Editing an antibody Fv against a Cellulomonas PKD domain-containing protein

The target is a PKD domain-containing protein from Cellulomonas, possibly just one domain of it: MPDVDGLCDDGTPLVYASTCEGWEPPWWRTVLEPGAAAWSPWERLDLGSCPADRLPAMTAEDFRRLALPAPVLRTQPAGDWVLVNIETVVMTDATPVVLTTDLLGVPVEVEARPTLFTYDFGDGSEPLVTRDAGRPWPDVTTYHVYERPGTAAITLTTTWSGRYRAIGASEWSDVAGTATTTTTGAPFRVEERTSRLVSGLCTDRPAPPDC

The starting Fv, numbered sequentially along each chain, is: VH: EVKLEESGGGLVQPGGSMKLSCAASGFTFKEHAMDWVRQSPEKGLEWVAEILEPTNPLAIHYAESVKGRFTVSRDDSKSSVYLQMNSLRAEDTGIYYCSGYDFDYWGQGTLVTVSA VL: QVVLTQSPGIMSASPGEKVTITCSASSSVSSMYWFQQKPGTSPKLWIYSTSWLASGVPARFRGSGSGTSYSLTISRMEAEDAATYYCQQYRSNSVTFGGGTKLEIK

A model of the two together, with the target as the first chain:
């Protein structure tokens, strides 16, 4: 058996190609059979291992159990009503987050990033599915136009992908599946204003303060 | 291990048609956007198409240069994405990659040559 | 729609030099992705969400920027960093790439 400092039988250092940070060298064995004149040749019992080889795989269900912080839903206008046939802007935050958790007794660091945003506008329209986190007025990219008066609420579903590593390791492993979070906005009225005087429309440039 | 493998490329005459396939494994395919990206010496990397939500085909977007001529589709039961290319032009020549998992993974590419 | 202009188009650096590659957008974008590509291989995601390093990317790489101006920085050039780097953005359901920056080792 090589000693713990990794020397060969001749006292030279054992050299292992292609090691990772935190690599553990292989175990070795030699035996002396009853009646034998010499110990058997050293037998390598494994190939060594990197921290990632020793870490249990994080399943999609493990990832979904994390308390991922649902990204905020922002709208313009931000108040409790919007106008029929005028753009209602939607926006969120696409910043990745880092969490810690325990994976079968191993403390791990998990990095999760938002990859897809699904907006249900609460009016029976098809959802908006996009990678775009949105931009506020005046440089708007993601929005919805309500066509009928009534009451609506917007639901944002965020899809997350992730990677994980043991605390202190340098190498990441990918989570095979995804997780989702849901942010539900407060209900608001959708109103028709054909002869109403207002300070301005929320689509005006610049937007009025009551947006 | 995530793997993406494109197939279906080859030589085609201008005005012709070709269908590319991309088979995926190692991730939950049905919940990820898939993209086609092509590369040529003249234009470098050029995005072609994306297909975002598998349950809503309206979540499909195309580059202006291919709109009306190319159609992307996916079959989640086979973990595959497809690119139907019609009315091919010389400028469509290039290596076509599929990409997934928010551009983390790319296939090796399949060469499409549009030449008389 | 959004045009990404990378600068420089080609550059050389000696080992240990600081390298900065820029990407300018014709309109504001929320974030920037960067890809590394070596000859005969597929592009590899290198930096995502402006400043987050993809798996396996050395810590000497850094991404930064906002609005219309983004950069990729290598604190100390290594020979293995010679490659072509592309920036990429997503806005209004349209993906565009920069024209690339070929980084060579001196």
């Amino acid at each position: 058996m090589p000693d713990v400092d990794g020397l060969c039988d001749d006292g030279t250092p054992l050299v292992y190609a292609s090691t990772c940070e935190g690599w553990e060298p292989p175990w070795w064995r030699t035996v002396l059979e009853p009646g034998a004149a010499a110990w058997s040749p050293w037998e390598r019992l494994d190939l060594g291992s990197c921290p990632a080889d020793r870490l249990p795989a994080m399943t999609a269900e493990d990832f979904r159990r994390l308390a991922l912080p649902a990204p905020v839903l922002r709208t313009q206008p931000a108040g409790d009503w919007v106008l029929v046939n005028i753009e209602t802007v939607v926006m969120t935050d696409a910043t990745p987050v880092v969490l810690t958790t325990d994976l079968l007794g191993v403390p791990v660091e998990v990095e999760a990033r938002p990859t897809l945003f699904t907006y249900d506008f609460g009016d029976g329209s098809e959802p908006l599915v996009t990678r775009d986190a949105g931009r506020p007025w005046p440089d708007v990219t993601t929005y919805h136009v309500y066509e009928r008066p009534g009451t609506a609420a917007i639901t944002l579903t965020t899809t997350w992908s992730g990677r994980y590593r043991a605390i202190g390791a340098s190498e990441w492993s990918d989570v095979a599946g995804t997780a989702t979070t849901t942010t539900t906005g407060a209900p608001f009225r959708v109103e028709e204003r054909t002869s109403r005087l207002v300070s301005g429309l929320c689509t005006d440039r610049p937007a009025p303060p009551d947006c | 291990e995530v793997k993406l493998e494109e197939s279906g490329g080859g030589l085609v005459q201008p005005g012709g048609s070709m269908k590319l396939s991309c088979a995926a494994s190692g991730f939950t395919f049905k919940e990820h956007a898939m993209d086609w990206v092509r590369q040529s010496p003249e234009k470098g990397l050029e995005w072609v198409a994306e297909i975002l939500e598998p349950t809503n085909p309206l979540a499909i977007h195309y580059a202006e240069s291919v709109k009306g001529r190319f159609t992307v589709s996916r079959d989640d039961s086979k973990s595959s994405v497809y690119l139907q290319m019609n009315s091919l032009r010389a400028e469509d020549t290039g290596i076509y990659y599929c990409s997934g998992y928010d551009f983390d993974y790319w296939g090796q590419g399949t060469l499409v040559t549009v030449s008389a | 729609q959004v045009v990404l202009t990378q600068s420089p188009g080609i550059m050389s650096a000696s080992p240990g030099e600081k390298v900065t590659i820029t990407c300018s957008a014709s309109s504001s974008v929320s974030s920037m992705y960067w890809f590394q590509q070596k000859p005969g291989t597929s592009p590899k995601l290198w930096i995502y969400s402006t400043s987050w390093l993809a798996s396996g990317v050395p810590a000497r790489f850094r991404g930064s920027g906002s609005g219309t101006s983004y950069s990729l920085t290598i604190s100390r050039m290594e020979a293995e960093d010679a490659a072509t780097y592309y920036c990429q953005q997503y806005r209004s359901n349209s993906v565009t790439f920069g024209g690339g920056t070929k980084l060579e080792i001196k």

All structures and binding changes here come from computational prediction, not from lab measurements.

The first candidate carries VL S55D, in CDR-L2, and predicted binding is unchanged. The serine hydrogen-bonds to target R163. The aspartate instead rests against target W172 and bonds to its backbone, but also comes near the like charge of E171. Gains and losses may cancel, and the starting design remains the incumbent.

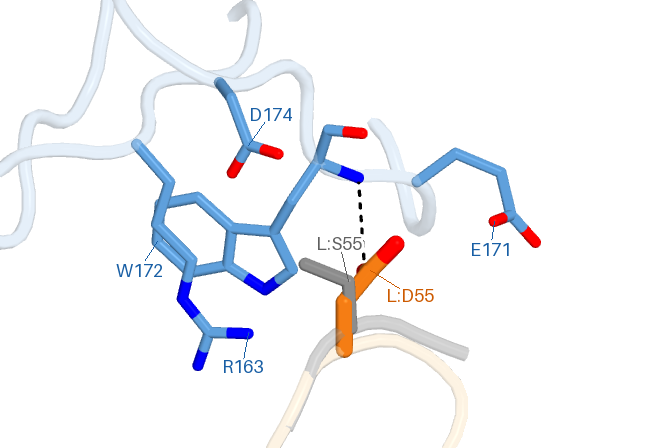
VL S55D beside target R163, E171 and W172, with the old side chain in gray, the new one in orange and target residues in blue. Only one of the repeated predictions is pictured each time, with dashes for its possible hydrogen bonds; some don't hold up in repeat predictions, and the text doesn't count them.

VH Y105P, in CDR-H3, is predicted to be strongly deleterious. The tyrosine hydrogen-bonds to target D174, but the proline variant cannot be placed on the target with confidence. Proline restricts the backbone and lacks an amide hydrogen, so a distorted loop is a plausible cause.

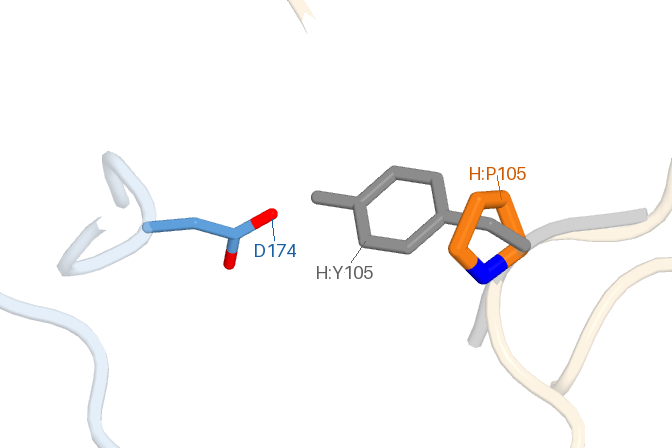
VH Y105P laid onto the earlier design's pose, with target D174.

With VH N56Q in CDR-H2, predicted binding is reduced. Both amides only graze target P127. Elsewhere, VH P57 settles against target E126 and VL R91 no longer crowds target R135. Neither shift explains the decline, and the asparagine stays.

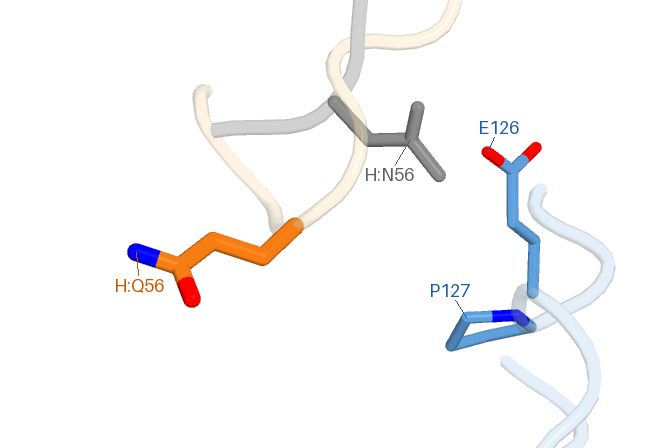
VH N56Q near target E126 and P127.

VL S31Y, in CDR-L1, is predicted to boost binding. The serine has no stable contact with the target. The tyrosine lies against target A94 and A133, and hydrogen-bonds to D93, T95 and the backbone of A94 and T95. A large ring with a polar tip seems well suited to bridging these loops, even though VH D102 loses its salt bridge to target R113. This candidate becomes the incumbent.

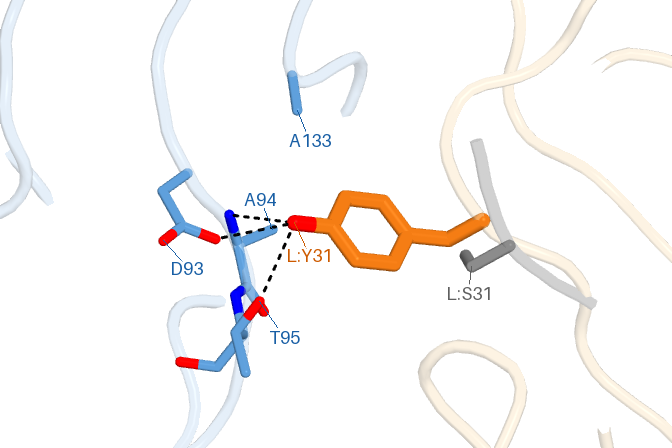
VL S31Y with target D93, A94, T95 and A133.

Next comes VH T28I in CDR-H1, which is predicted to be neutral. The backbone-to-backbone hydrogen bond with target A176 survives, while the threonine's side-chain bond to that residue gives way to nonpolar contact with A176 and G177. The exchange looks even, and the edit is not kept.

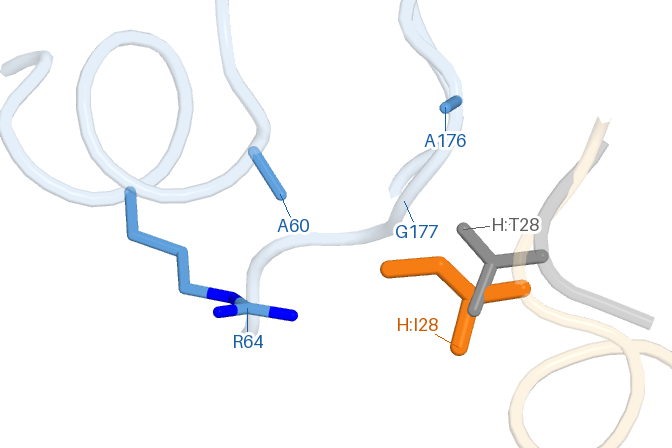
VH T28I with target R64, A176 and G177.

VH Y101F, in CDR-H3, leaves predicted binding about the same. The tyrosine sits against target S161 and hydrogen-bonds to the backbone of G162 and V175. Phenylalanine loses these contacts, and its own backbone bonds to target R113. The hydroxyl appears dispensable, but the incumbent stands.

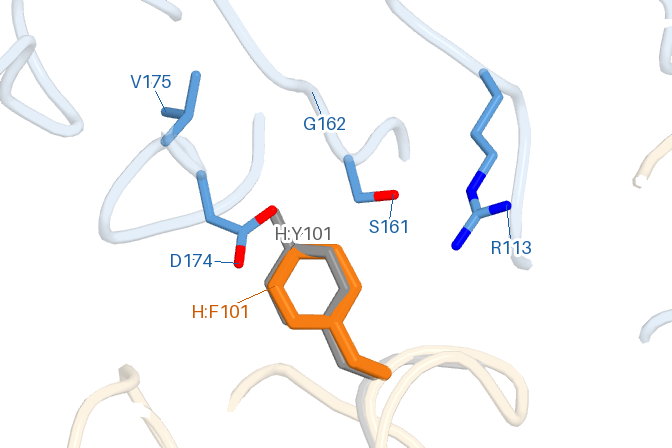
VH Y101F with target R113, S161, G162 and V175.

A candidate combining VH D104K in CDR-H3 with VL R91L in CDR-L3 is predicted to bind far worse. The lysine turns a like-charge encounter with target D174 into a salt bridge. The leucine gives up the arginine's salt bridge to target D139 and its contact with T141, leaning on R135 instead. Either edit could be responsible, and an appealing new charge pair does not rescue the combination.

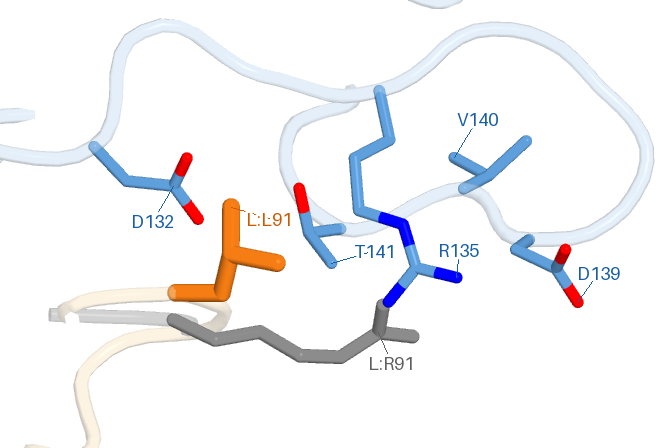
VL R91L with target R135, D139 and T141.

VL V95I, also in CDR-L3, is computed to be unfavorable. Valine and isoleucine alike have only marginal contact with target R131. VH N56 gains a hydrogen bond to the backbone of target P127, while VL S28 loses contact with target R135. The added bulk may nudge neighboring loops, though the contacts offer no clear explanation.

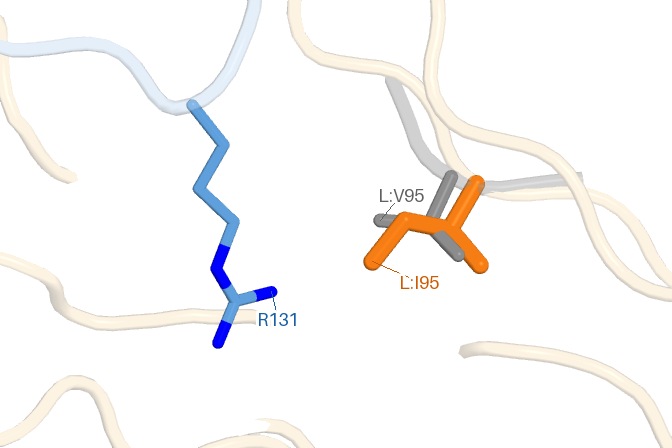
VL V95I near target R131.

For VH L58K in CDR-H2, predicted binding is unchanged. The lysine lies against target E126 just as the leucine does, with no salt bridge despite the opposite charges. New contacts from VH E53 to target V129 and from VH N56 to target P127 bring no net gain, so the leucine stays.

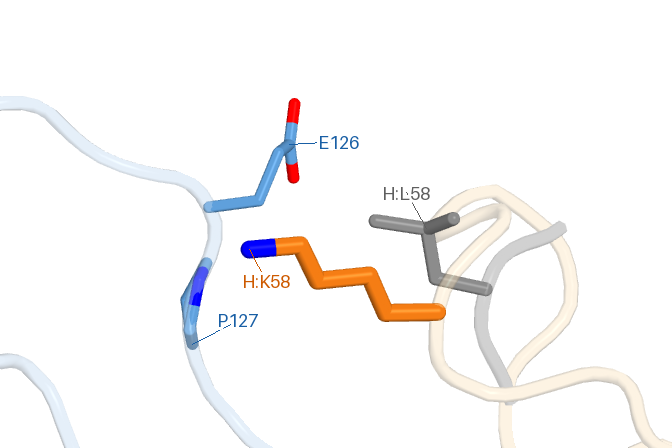
VH L58K beside target E126 and P127.

The framework edit VL Y48I is predicted to diminish binding. The tyrosine rests on target P96 and R113 and hydrogen-bonds to E111 and R163, whereas isoleucine keeps only the R113 contact. Nearby, VL S49 lets go of target P96 and VL L53 of target R163, and new CDR-L1 contacts do not compensate. This patch probably needs the ring's reach and its hydroxyl.

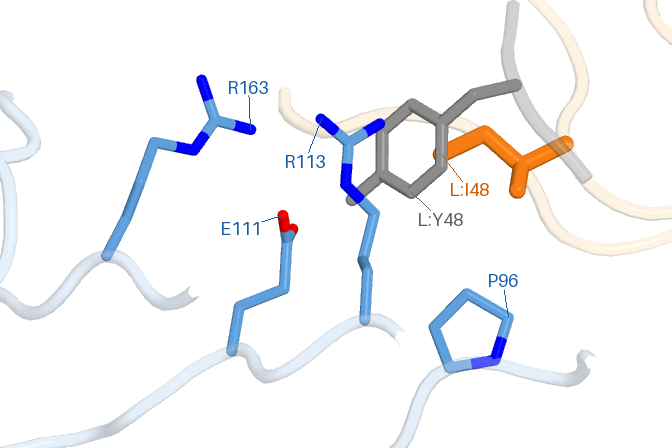
VL Y48I with target P96, E111, R113 and R163.

VL S92G, in CDR-L3, is computed to be favorable. Both residues hydrogen-bond to target D132 through their backbone, so removing the side chain costs no direct contact. VL Y48 now also rests on target R163, while VL S28 leaves target R135. Glycine may let the loop adopt a more comfortable shape, although the contacts alone do not establish that. This is the new incumbent.

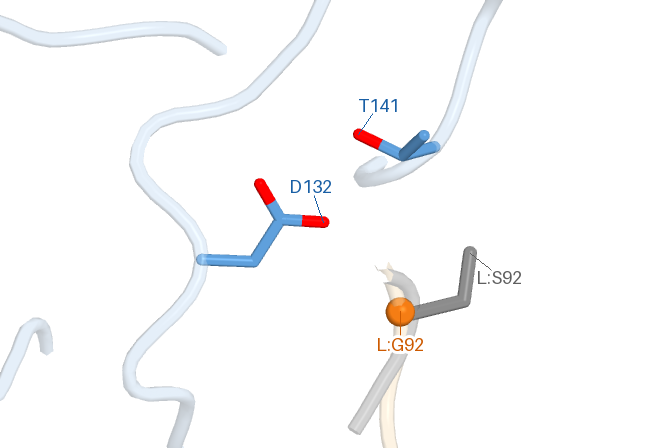
VL S92G with target D132 and T141.

VH Y105H is predicted to be neutral. Histidine retains the hydrogen bond to target D174 but loses the tyrosine's close packing there, and VL Y48 slips off target R163. A smaller polar ring seems to serve about equally well, and the edit is not carried forward.

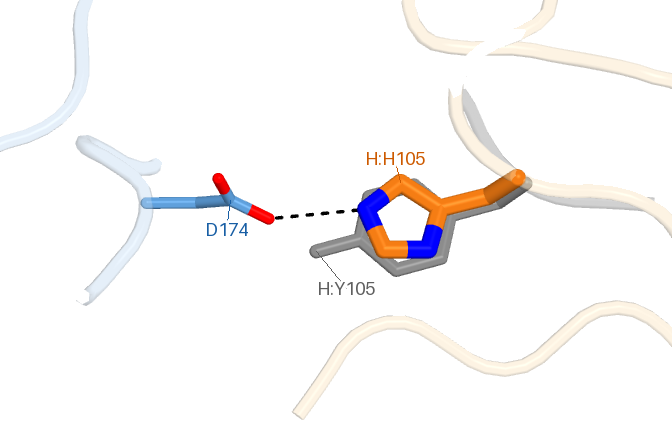
VH Y105H beside target D174.

With VH H32F in CDR-H1 and VL R91Y together, predicted binding is improved. The histidine touches only target T178, while phenylalanine spreads across A176, G177 and T178. The tyrosine gives up the salt bridge to target D139, but keeps contact with T141 and packs against R135, whose charge the arginine shares. Broader packing and less repulsion may outweigh lost polar contacts, including those from VH D102 to target R131 and VL Y31 to target D93. Neither edit can be credited alone, and both enter the incumbent.

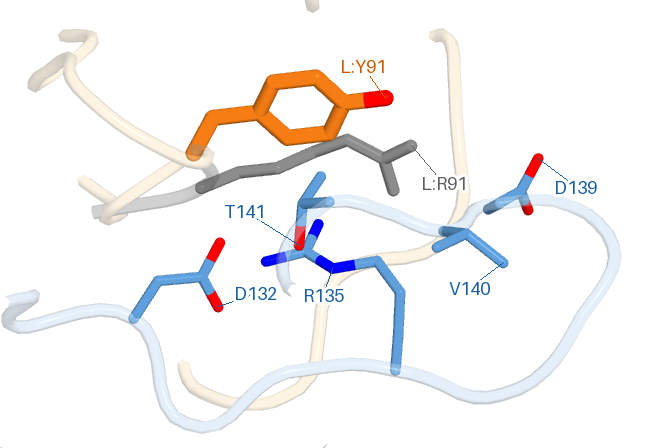
VL R91Y with target R135, D139 and T141.

Pairing VH E53D in CDR-H2 with VH Y105E leaves predicted binding essentially where it is. The shorter aspartate no longer reaches target L116. The glutamate replaces the hydrogen bond to target D174 with a like charge, and VH D104 loses its salt bridge to target R113. The contacts do not explain why this is tolerated, but the result suggests that proline's earlier failure involves more than a missing hydrogen bond. Neither edit is kept.

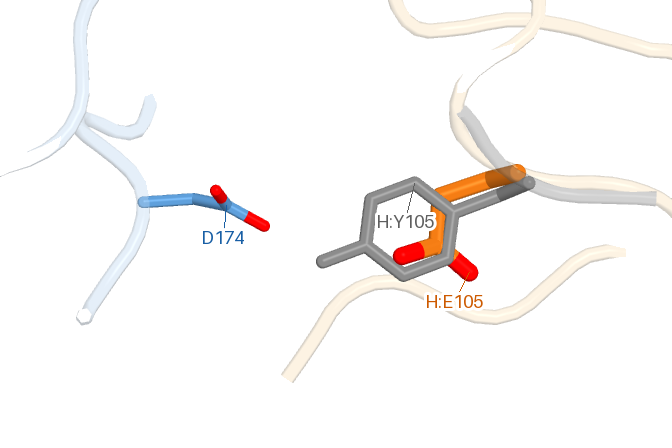
VH Y105E beside target D174.

The best design overall carries VH H32F with VL S31Y, R91Y and S92G. It is predicted to bind far better than the start, with a confidently modelled interface: VH: EVKLEESGGGLVQPGGSMKLSCAASGFTFKEFAMDWVRQSPEKGLEWVAEILEPTNPLAIHYAESVKGRFTVSRDDSKSSVYLQMNSLRAEDTGIYYCSGYDFDYWGQGTLVTVSA VL: QVVLTQSPGIMSASPGEKVTITCSASSSVSYMYWFQQKPGTSPKLWIYSTSWLASGVPARFRGSGSGTSYSLTISRMEAEDAATYYCQQYYGNSVTFGGGTKLEIK

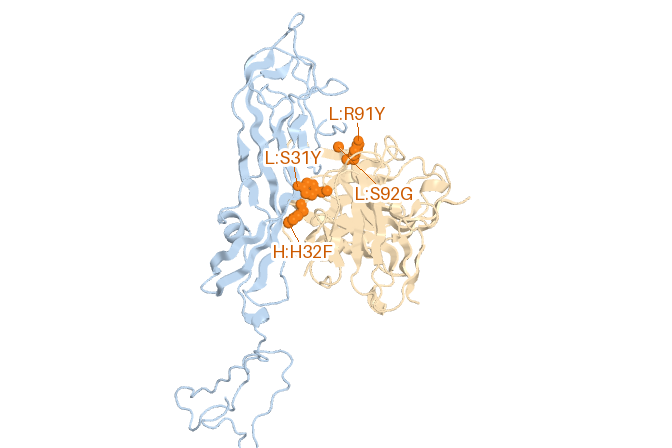
The final complex, with the target in pale blue, the binder in pale orange and side chains that differ from the start as orange spheres.

Against this target, the predictions favor aromatic side chains that cover surface, often with a hydroxyl for polar neighbors. The clearest cases are tyrosine at VL 31, against target A94, T95 and A133, and tyrosine at VL 48, against target P96, E111, R113 and R163. Phenylalanine at VH 32, over target A176 to T178, and tyrosine at VL 91, by target R135 and T141, are supported as a pair. At VL 92, where the backbone makes the contacts, glycine is preferred to serine.

The modelled interface also rests on positions that no candidate tests. Acidic VH D35 and E50 pair with target R131, nonpolar VH L52 covers target L116 and V129, and aromatic VL W52 and Y90 lie against the target's P96 and R131 patches respectively.

The predictions tolerate the substitutions tried at VH 28, 58 and 101 and VL 55, as well as histidine at VH 105, without rewarding them. They disfavor proline at VH 105, isoleucine at VL 48, the combination of VH D104K and VL R91L, and even the modest enlargements VH N56Q and VL V95I. None of the candidates that introduce a new charge improves predicted binding.